Shaping a nanobody against a TetR family regulator

The starting design is a 113-residue nanobody that lays all three CDR loops against a largely helical surface of its target, a TetR family transcriptional regulator C-terminal domain-containing protein from Streptomyces. Every structure and every change in binding here is a prediction, not a measurement.

Target sequence: MRGCPFLDAAAEYPDPDSAVHSCARDRKLLMLRLVTDLVTELGCREPAALAEQLVTLADGAAARARVLDDPEYGRHARAAAEILLDHARTGTG

Starting design: DVQLQASGGGSVQAGGSLRLSCVASQNIDSFLLLGWYRQVPGSQRERVALIAGSWTVYAGSVEGRFTISRDNAKNSIYLQMNNLKPEDSAVYYCRAAFVNEYWGQGTQVTVSS

Predicted complex (target, then binder):
């Protein structure tokens, strides 16, 4: 299962007990944890909600990059994520 | 698929400097998170320095001594390490993440007293 595909693999193997589905689930939860830790360390407001929004952008960009054959599509998720980060800290300092 | 190639490690005396480089196979502007991590055998990998959008974050143990930077034209991330100490000895890994996550293969830094 090295390099487990995230969204597409889980959608094709909906049985929560399959090895492919479990790998995709574990990967999603790891990414959420890492992003949550980061936004918490940065001092952002409502870090759990922000982290969910950020990983949602990332998953959407990954799906579009594959379908549209644009491997750099993540630039759009990065740009949107920067807006969310700036908003989460606006009004302090 | 993005590949990261880390280099620039080596052996130096305490107080010395090294500059680590990490070259990406694609445009690094696609990633929100660009960073350097390090690991000593038997320990967990720890974050050393991170660019998160417009922010930079450093581990307390390296603040003031290390500087992370990027050069989008060269698709590269750098770690300038000054005033090195023996406790900085580790394998250093670059990371590019968000949207996807990629790790470099690591480069060894050894600081002798």
């Amino acid at each position: 299962m090295r390099g487990c595909p995230f969204l597409d693999a889980a959608a094709e193997y909906p049985d929560p007990d399959s090895a492919v589905h479990s790998c995709a689930r574990d990967r999603k939860l790891l990414m959420l944890r890492l992003v949550t830790d980061l936004v918490t360390e940065l001092g952002c407001r409502e870090p759990a909600a922000l982290a969910e929004q950020l990983v949602t952008l990332a998953d959407g960009a990954a799906a579009r990059a594959r379908v549209l054959d644009d491997p750099e599509y993540g630039r759009h998720a990065r740009a949107a994520a920067e807006i969310l980060l700036d908003h989460a800290r606006t009004g302090t300092g | 698929d993005v590949q990261l190639q880390a280099s620039g490690g080596g052996s130096v005396q305490a107080g010395g400097s090294l500059r680590l480089s990490c070259v990406a196979s694609q445009n690094i502007d696609s990633f929100l998170l660009l960073g350097w991590y390090r690991q000593v055998p038997g320990s967990q990998r720890e974050r050393v320095a991170l660019i998160a959008g417009s922010w930079t974050v450093y581990a307390g143990s390296v603040e003031g001594r290390f500087t992370i930077s990027r050069d989008n034209a060269k698709n590269s991330i750098y770690l300038q390490m000054n005033n090195l100490k023996p406790e900085d000895s580790a394998v250093y890994y670059c990371r590019a993440a968000f949207v996807n996550e990629y790790w470099g293969q690591g480069t060894q830094v050894t600081v002798s007293s």

Numbering runs sequentially along each chain, not by an antibody scheme. In CDR1, Asn27 and Ser30 hydrogen-bond to target Glu72, Asp29 pairs with target Arg78, and Leu32 lies along the helix running from there to Leu85. In CDR2, Ser54 and Trp55 meet target Arg89, while Phe98 of CDR3 rests on target Leu54, Ala58 and Ala81. The binder's Leu33 and Leu50 cover target Leu38, and its framework Arg47 pairs with target Glu41. Each variant is built on, and compared with, the best design so far, called the template.

The first variant combines N27D, L32I and S54P, and computed binding goes down. In the template these positions engage target Glu72, the Arg78 to Leu85 stretch and Arg89, respectively. The variant cannot be placed reliably on the target, so its contacts are unknown and no single swap can be blamed.

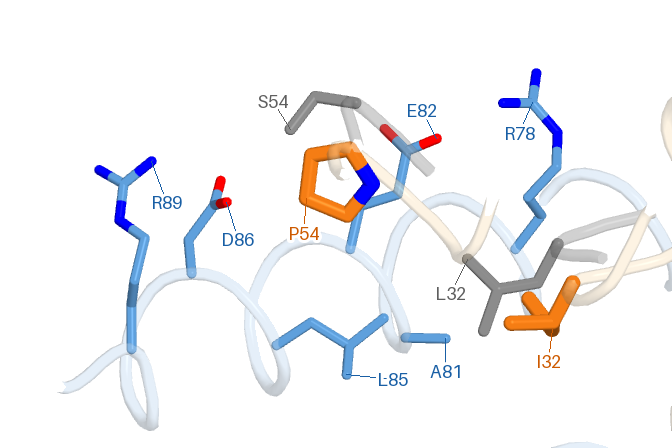
L32I and S54P near target Arg78, Leu85 and Arg89, with old side chains gray, new ones orange and target residues blue. These views use one predicted model apiece and draw its polar contacts as dashes; some don't hold up in repeat predictions, and the text doesn't count them.

With D29E, F31Y and V57M, computed binding holds about level. Glu29 keeps the backbone hydrogen bond to target Arg78 but loses the salt bridge, and position 31 remains peripheral. The longer Met57 reaches target Glu41 and Leu42, while Ser54 lets go of target Arg89. Gains and losses may cancel.

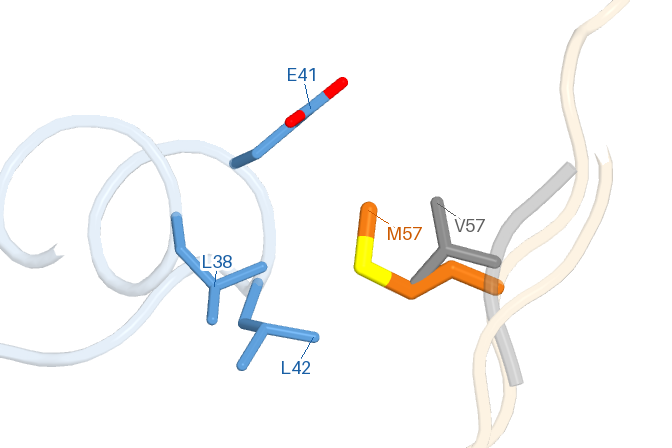
V57M beside target Leu38, Glu41 and Leu42.

S54N leaves computed binding much as it is. Serine's hydrogen bond to target Arg89 gives way to one from asparagine to target Asp86, a helical turn away, and the binder's Trp55 and Val99 shed some packing. One polar partner appears about as useful as the other.

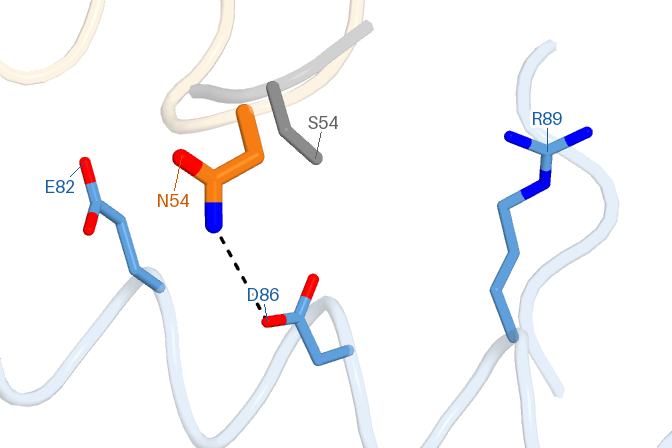
S54N with target Glu82, Asp86 and Arg89.

After W55F, computed binding is again essentially unchanged. Tryptophan touches target Leu42, Cys44 and Arg89, whereas the smaller ring lies on Leu85, Asp86 and Arg89. Ser54 loses its hydrogen bond and Val99 some packing, yet this arrangement of the binder seems to accept either aromatic residue.

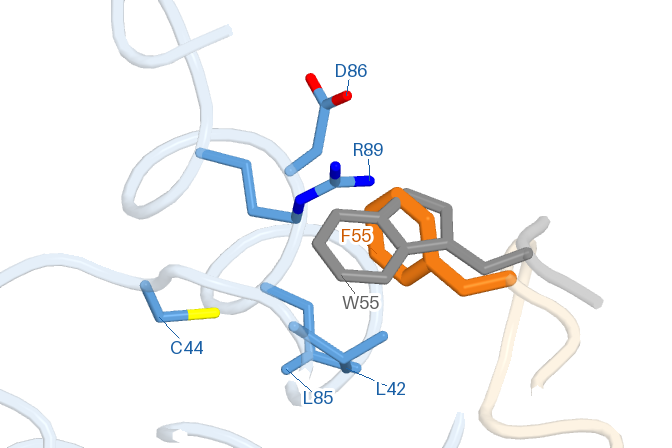
W55F among target Leu42, Cys44, Leu85 and Arg89.

Q26R makes no real difference to computed binding. Glutamine only grazes target Pro71 and Glu72, and arginine forms a salt bridge with the latter, though the Ser54 bond to target Arg89 disappears. Exposed charge pairs often earn little because water already satisfies both partners, which may apply here.

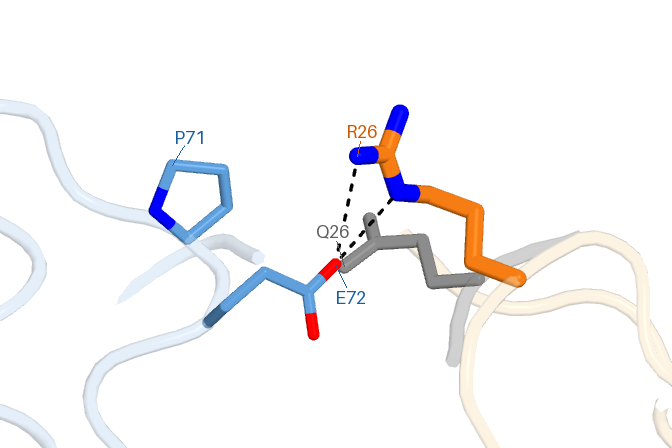
Q26R next to target Pro71 and Glu72.

F98V sends computed binding sharply down. The phenylalanine ring covers target Leu54, Ala58 and Ala81, and with valine no dependable placement emerges. This template probably relies on the ring as a hydrophobic anchor that a short, branched side chain cannot replace.

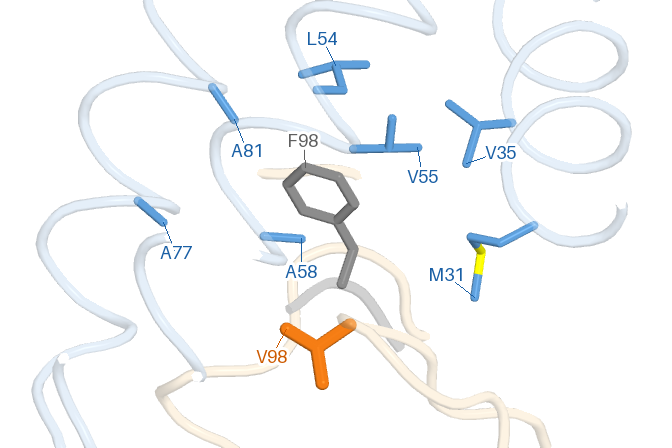
F98V facing target Leu54, Ala58 and Ala81.

Under N27S, F31G and L32Q, computed binding also goes far down. The complex is too uncertain to show new contacts. Putting a polar amide where Leu32 meets target Ala81 and Leu85 is a plausible cost, but Gly31 could also loosen the loop, and Ser27 could disturb the contact with target Glu72.

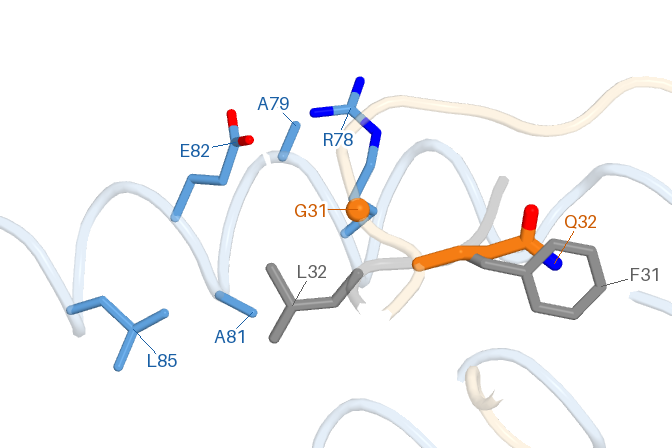
L32Q and F31G, laid onto the template's pose, near target Arg78, Ala81 and Leu85.

With G53T, computed binding goes up by a large margin, making this variant the template. Glycine hardly reaches target Glu82, whereas threonine presses against it, and the whole binder shifts. Leu32 now meets target Leu38 and Leu54, and Asp1 pairs with target Arg2. The Arg47 salt bridge, the Ser54 bond to target Arg89 and the Phe98 contact with target Ala81 are lost. The benefit may owe more to this reseating than to threonine's own contact.

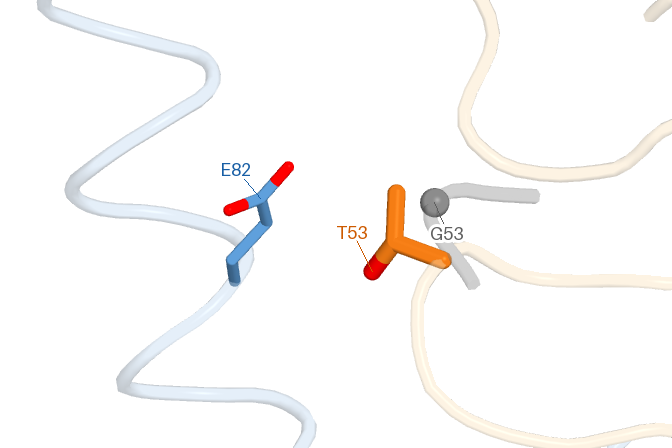
G53T against target Glu82.

Combining L33D, L50R and E101L brings computed binding down. The binder shifts again: Arg50 pairs with target Glu41 and bonds to the backbone of target Leu34, which position 101 still touches. However, positions 33 and 50 both leave target Leu42, and Leu32 leaves target Leu38 and Leu54. The new polar links apparently fail to repay the lost packing and the cost of a carboxylate against target Leu38.

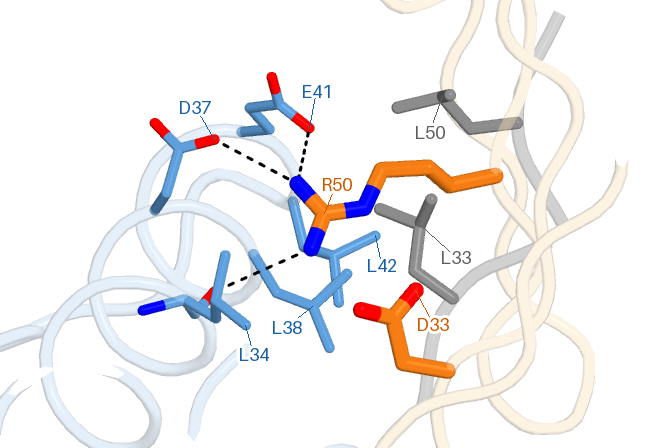
L50R and L33D with target Leu34, Leu38, Glu41 and Leu42.

When L32I is made alone, computed binding goes up, and the swap joins Thr53 in the template. Isoleucine keeps target Leu38 and Leu85 but gives up Leu54, and the binder's Asp1 salt bridge goes too, so the contacts do not explain the gain. Recall that this swap belonged to the first variant: a losing combination need not condemn each of its members.

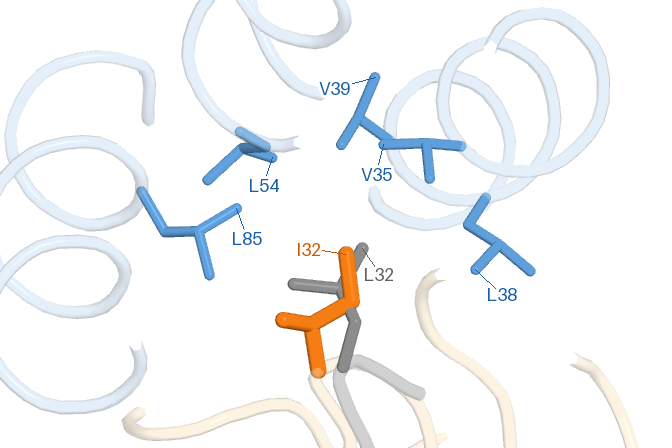
L32I among target Leu38, Leu54 and Leu85.

D29L, L33F and T53D together take computed binding up, and all three enter the template. Leu29 lies against target Arg78 and makes a backbone hydrogen bond to it, where aspartate had drifted almost out of reach. Phe33 keeps target Leu38 and trades Leu42 for Val39. Ala52 and Trp55 gain packing on the target as Ile32 withdraws. Asp53 sits close to the like charge of target Glu82, so it may be a passenger, although the effects cannot be separated.

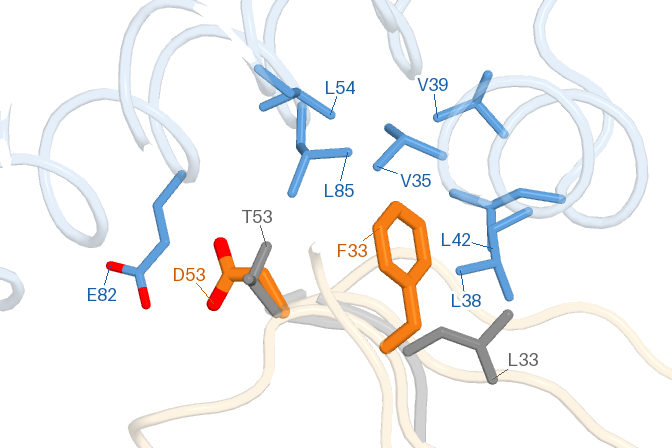
L33F and T53D with target Leu38, Val39 and Glu82.

F33W drives computed binding steeply down. Tryptophan retains target Leu38 and Val39 and adds Leu42, but Trp55 loses its hydrogen bond to the backbone of that leucine and its contact with target Gly43, and Leu50 leaves target Glu41. The larger ring seems to push its neighbors out of place, so more contact at one position need not mean a better interface.

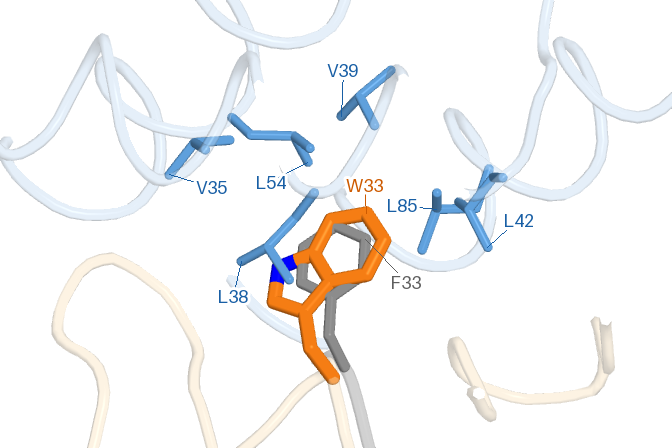
F33W against target Leu38, Val39 and Leu42.

With R95I, computed binding goes down heavily. In the template, Arg95 of CDR3 lies across target Leu38 and forms a salt bridge with target Glu41. Isoleucine scarcely reaches the leucine and has no charge. Tyr37 and Leu50 also lose hold of the glutamate, and a restored bridge from Arg47 does not compensate. Both length and charge probably matter at binder position 95.

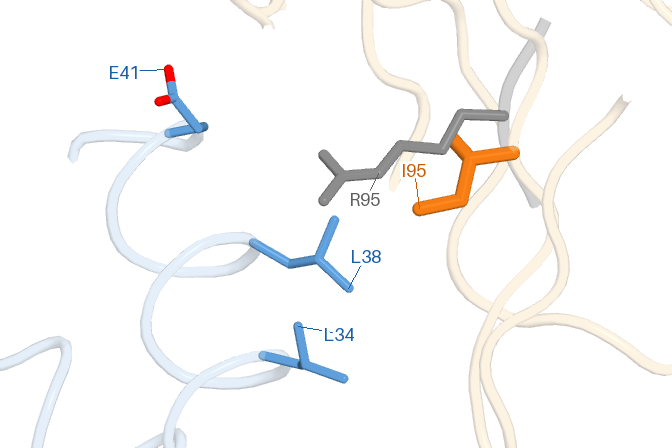
R95I near target Leu34, Leu38 and Glu41.

A variant carrying I32L, D53G and F98G shows roughly steady computed binding, and the template stays. The glycines give up packing on target Glu82, Leu54 and Ala58, but Leu32 settles onto target Leu54, Ala81 and Leu85, Ala97 reaches target Leu38, and Ser54 bonds to target Arg89. Leucine may be filling in for the missing ring. Set beside F98V, this suggests that the need for Phe98 depends on its surroundings.

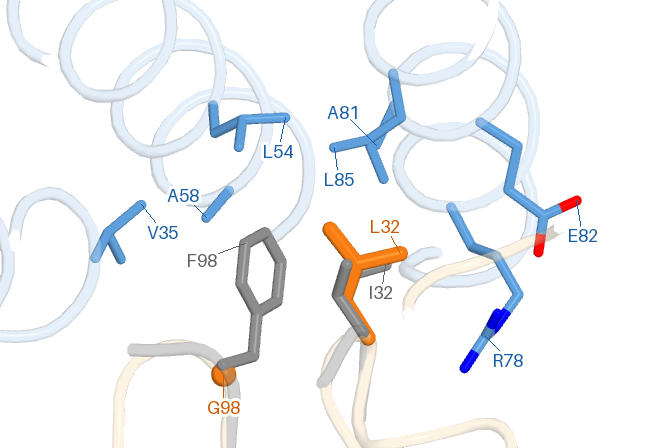
I32L and F98G with target Leu54, Ala58, Ala81 and Leu85.

D53I hardly moves computed binding and is not kept. It removes the like-charge pairing with target Glu82 and extends packing to target Arg78, Ala81 and Leu85. Ser54 gains hydrogen bonds, but Trp55 loses its bond to the target's Leu42 backbone and its contact with Gly43. Either these changes offset one another, or the repulsion costs little.

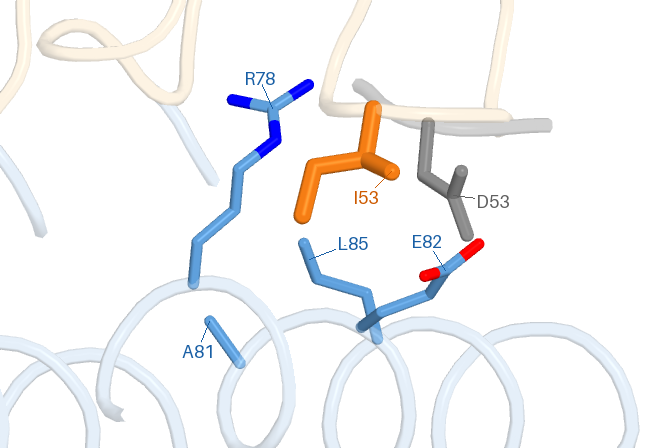
D53I along target Arg78, Ala81, Glu82 and Leu85.

Given F33N, R95G and N100S, computed binding goes a long way down. The binder docks differently, with Asn33 bonding to target Arg78 and Ser100 engaging target Arg27 and Met31, while Gly95 holds nothing consistently. Losing both the ring on target Leu38 and the bridge to target Glu41 is a likely cause, in keeping with R95I.

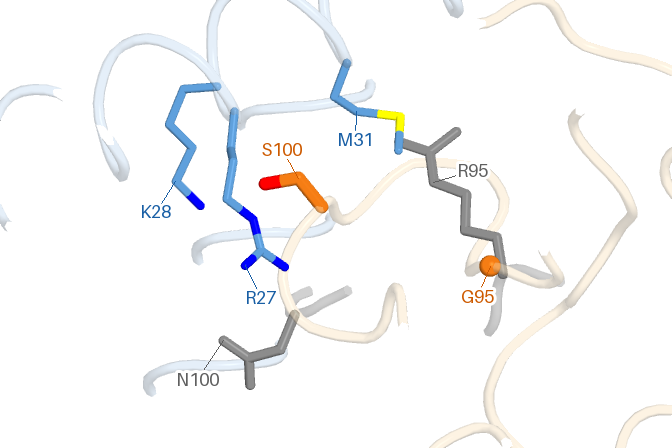
N100S and R95G, with the template laid onto the new pose, near target Arg27, Lys28 and Met31.

L50T pulls computed binding strongly down. Leucine covers target Glu41 and Leu42, whereas the shorter, more polar threonine merely brushes Glu41. Trp55 also slips off target Gly43, and new contacts elsewhere do not make up the difference. Position 50 appears to need nonpolar reach.

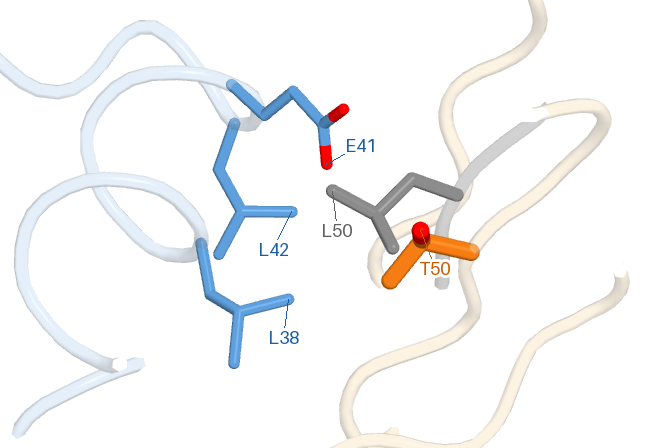
L50T beside target Leu38, Glu41 and Leu42.

With V99Y, computed binding goes down. Valine touches target Met31, and tyrosine adds target Ala58 and Asp59, while the binder's Phe33 and Leu50 also gain packing. These contacts offer no clear reason for the loss, though shielding the target's Asp59 from water could carry a cost.

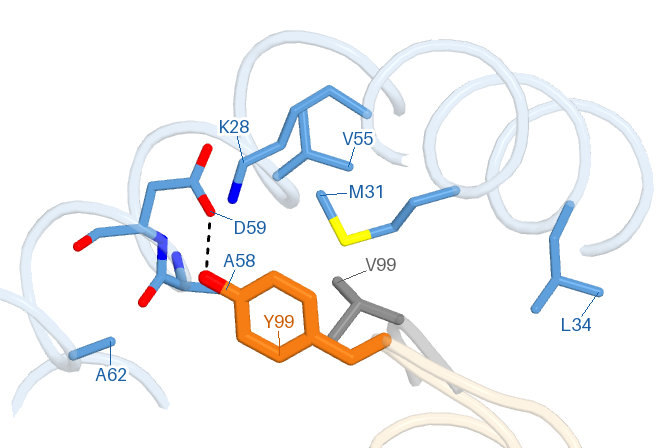
V99Y among target Met31, Ala58 and Asp59.

The best design overall carries D29L, L32I, L33F and G53D, with position 53 having passed through threonine. Its computed binding is far above that of the start, and its interface is predicted with confidence.

Final design: DVQLQASGGGSVQAGGSLRLSCVASQNILSFIFLGWYRQVPGSQRERVALIADSWTVYAGSVEGRFTISRDNAKNSIYLQMNNLKPEDSAVYYCRAAFVNEYWGQGTQVTVSS

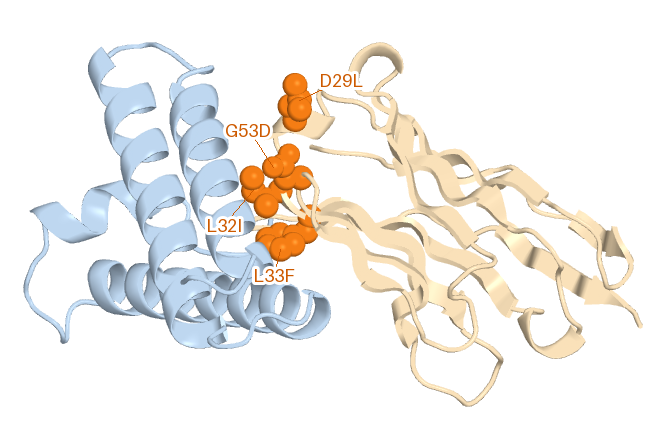
The final complex, with the target pale blue, the binder pale orange and side chains that differ from the start as orange spheres.

The predictions favor a binder that covers the target's hydrophobic patch at Leu38, Val39 and Leu42 while satisfying the neighboring Glu41. On the binder, that means phenylalanine at 33, a nonpolar side chain with leucine's reach at 50, and arginine at 95, supported by a hydrogen bond from Tyr37. Around this core, Trp55 spans the target's Leu42 to Cys44 segment and its Leu85 helix, Leu29 lies on target Arg78, and a compact Val99 meets target Met31. A sizeable hydrophobic residue near target Leu54 also seems useful, whether Phe98 or perhaps Leu32. Position 53 tolerates varied side chains once the binder is reseated.

The predictions argue against oversized rings at 33 and 99, shorter side chains at 50 and 95, and combinations that put polar or charged groups on the hydrophobic patch. They show little reward for new salt bridges or exchanged hydrogen bonds at the rim.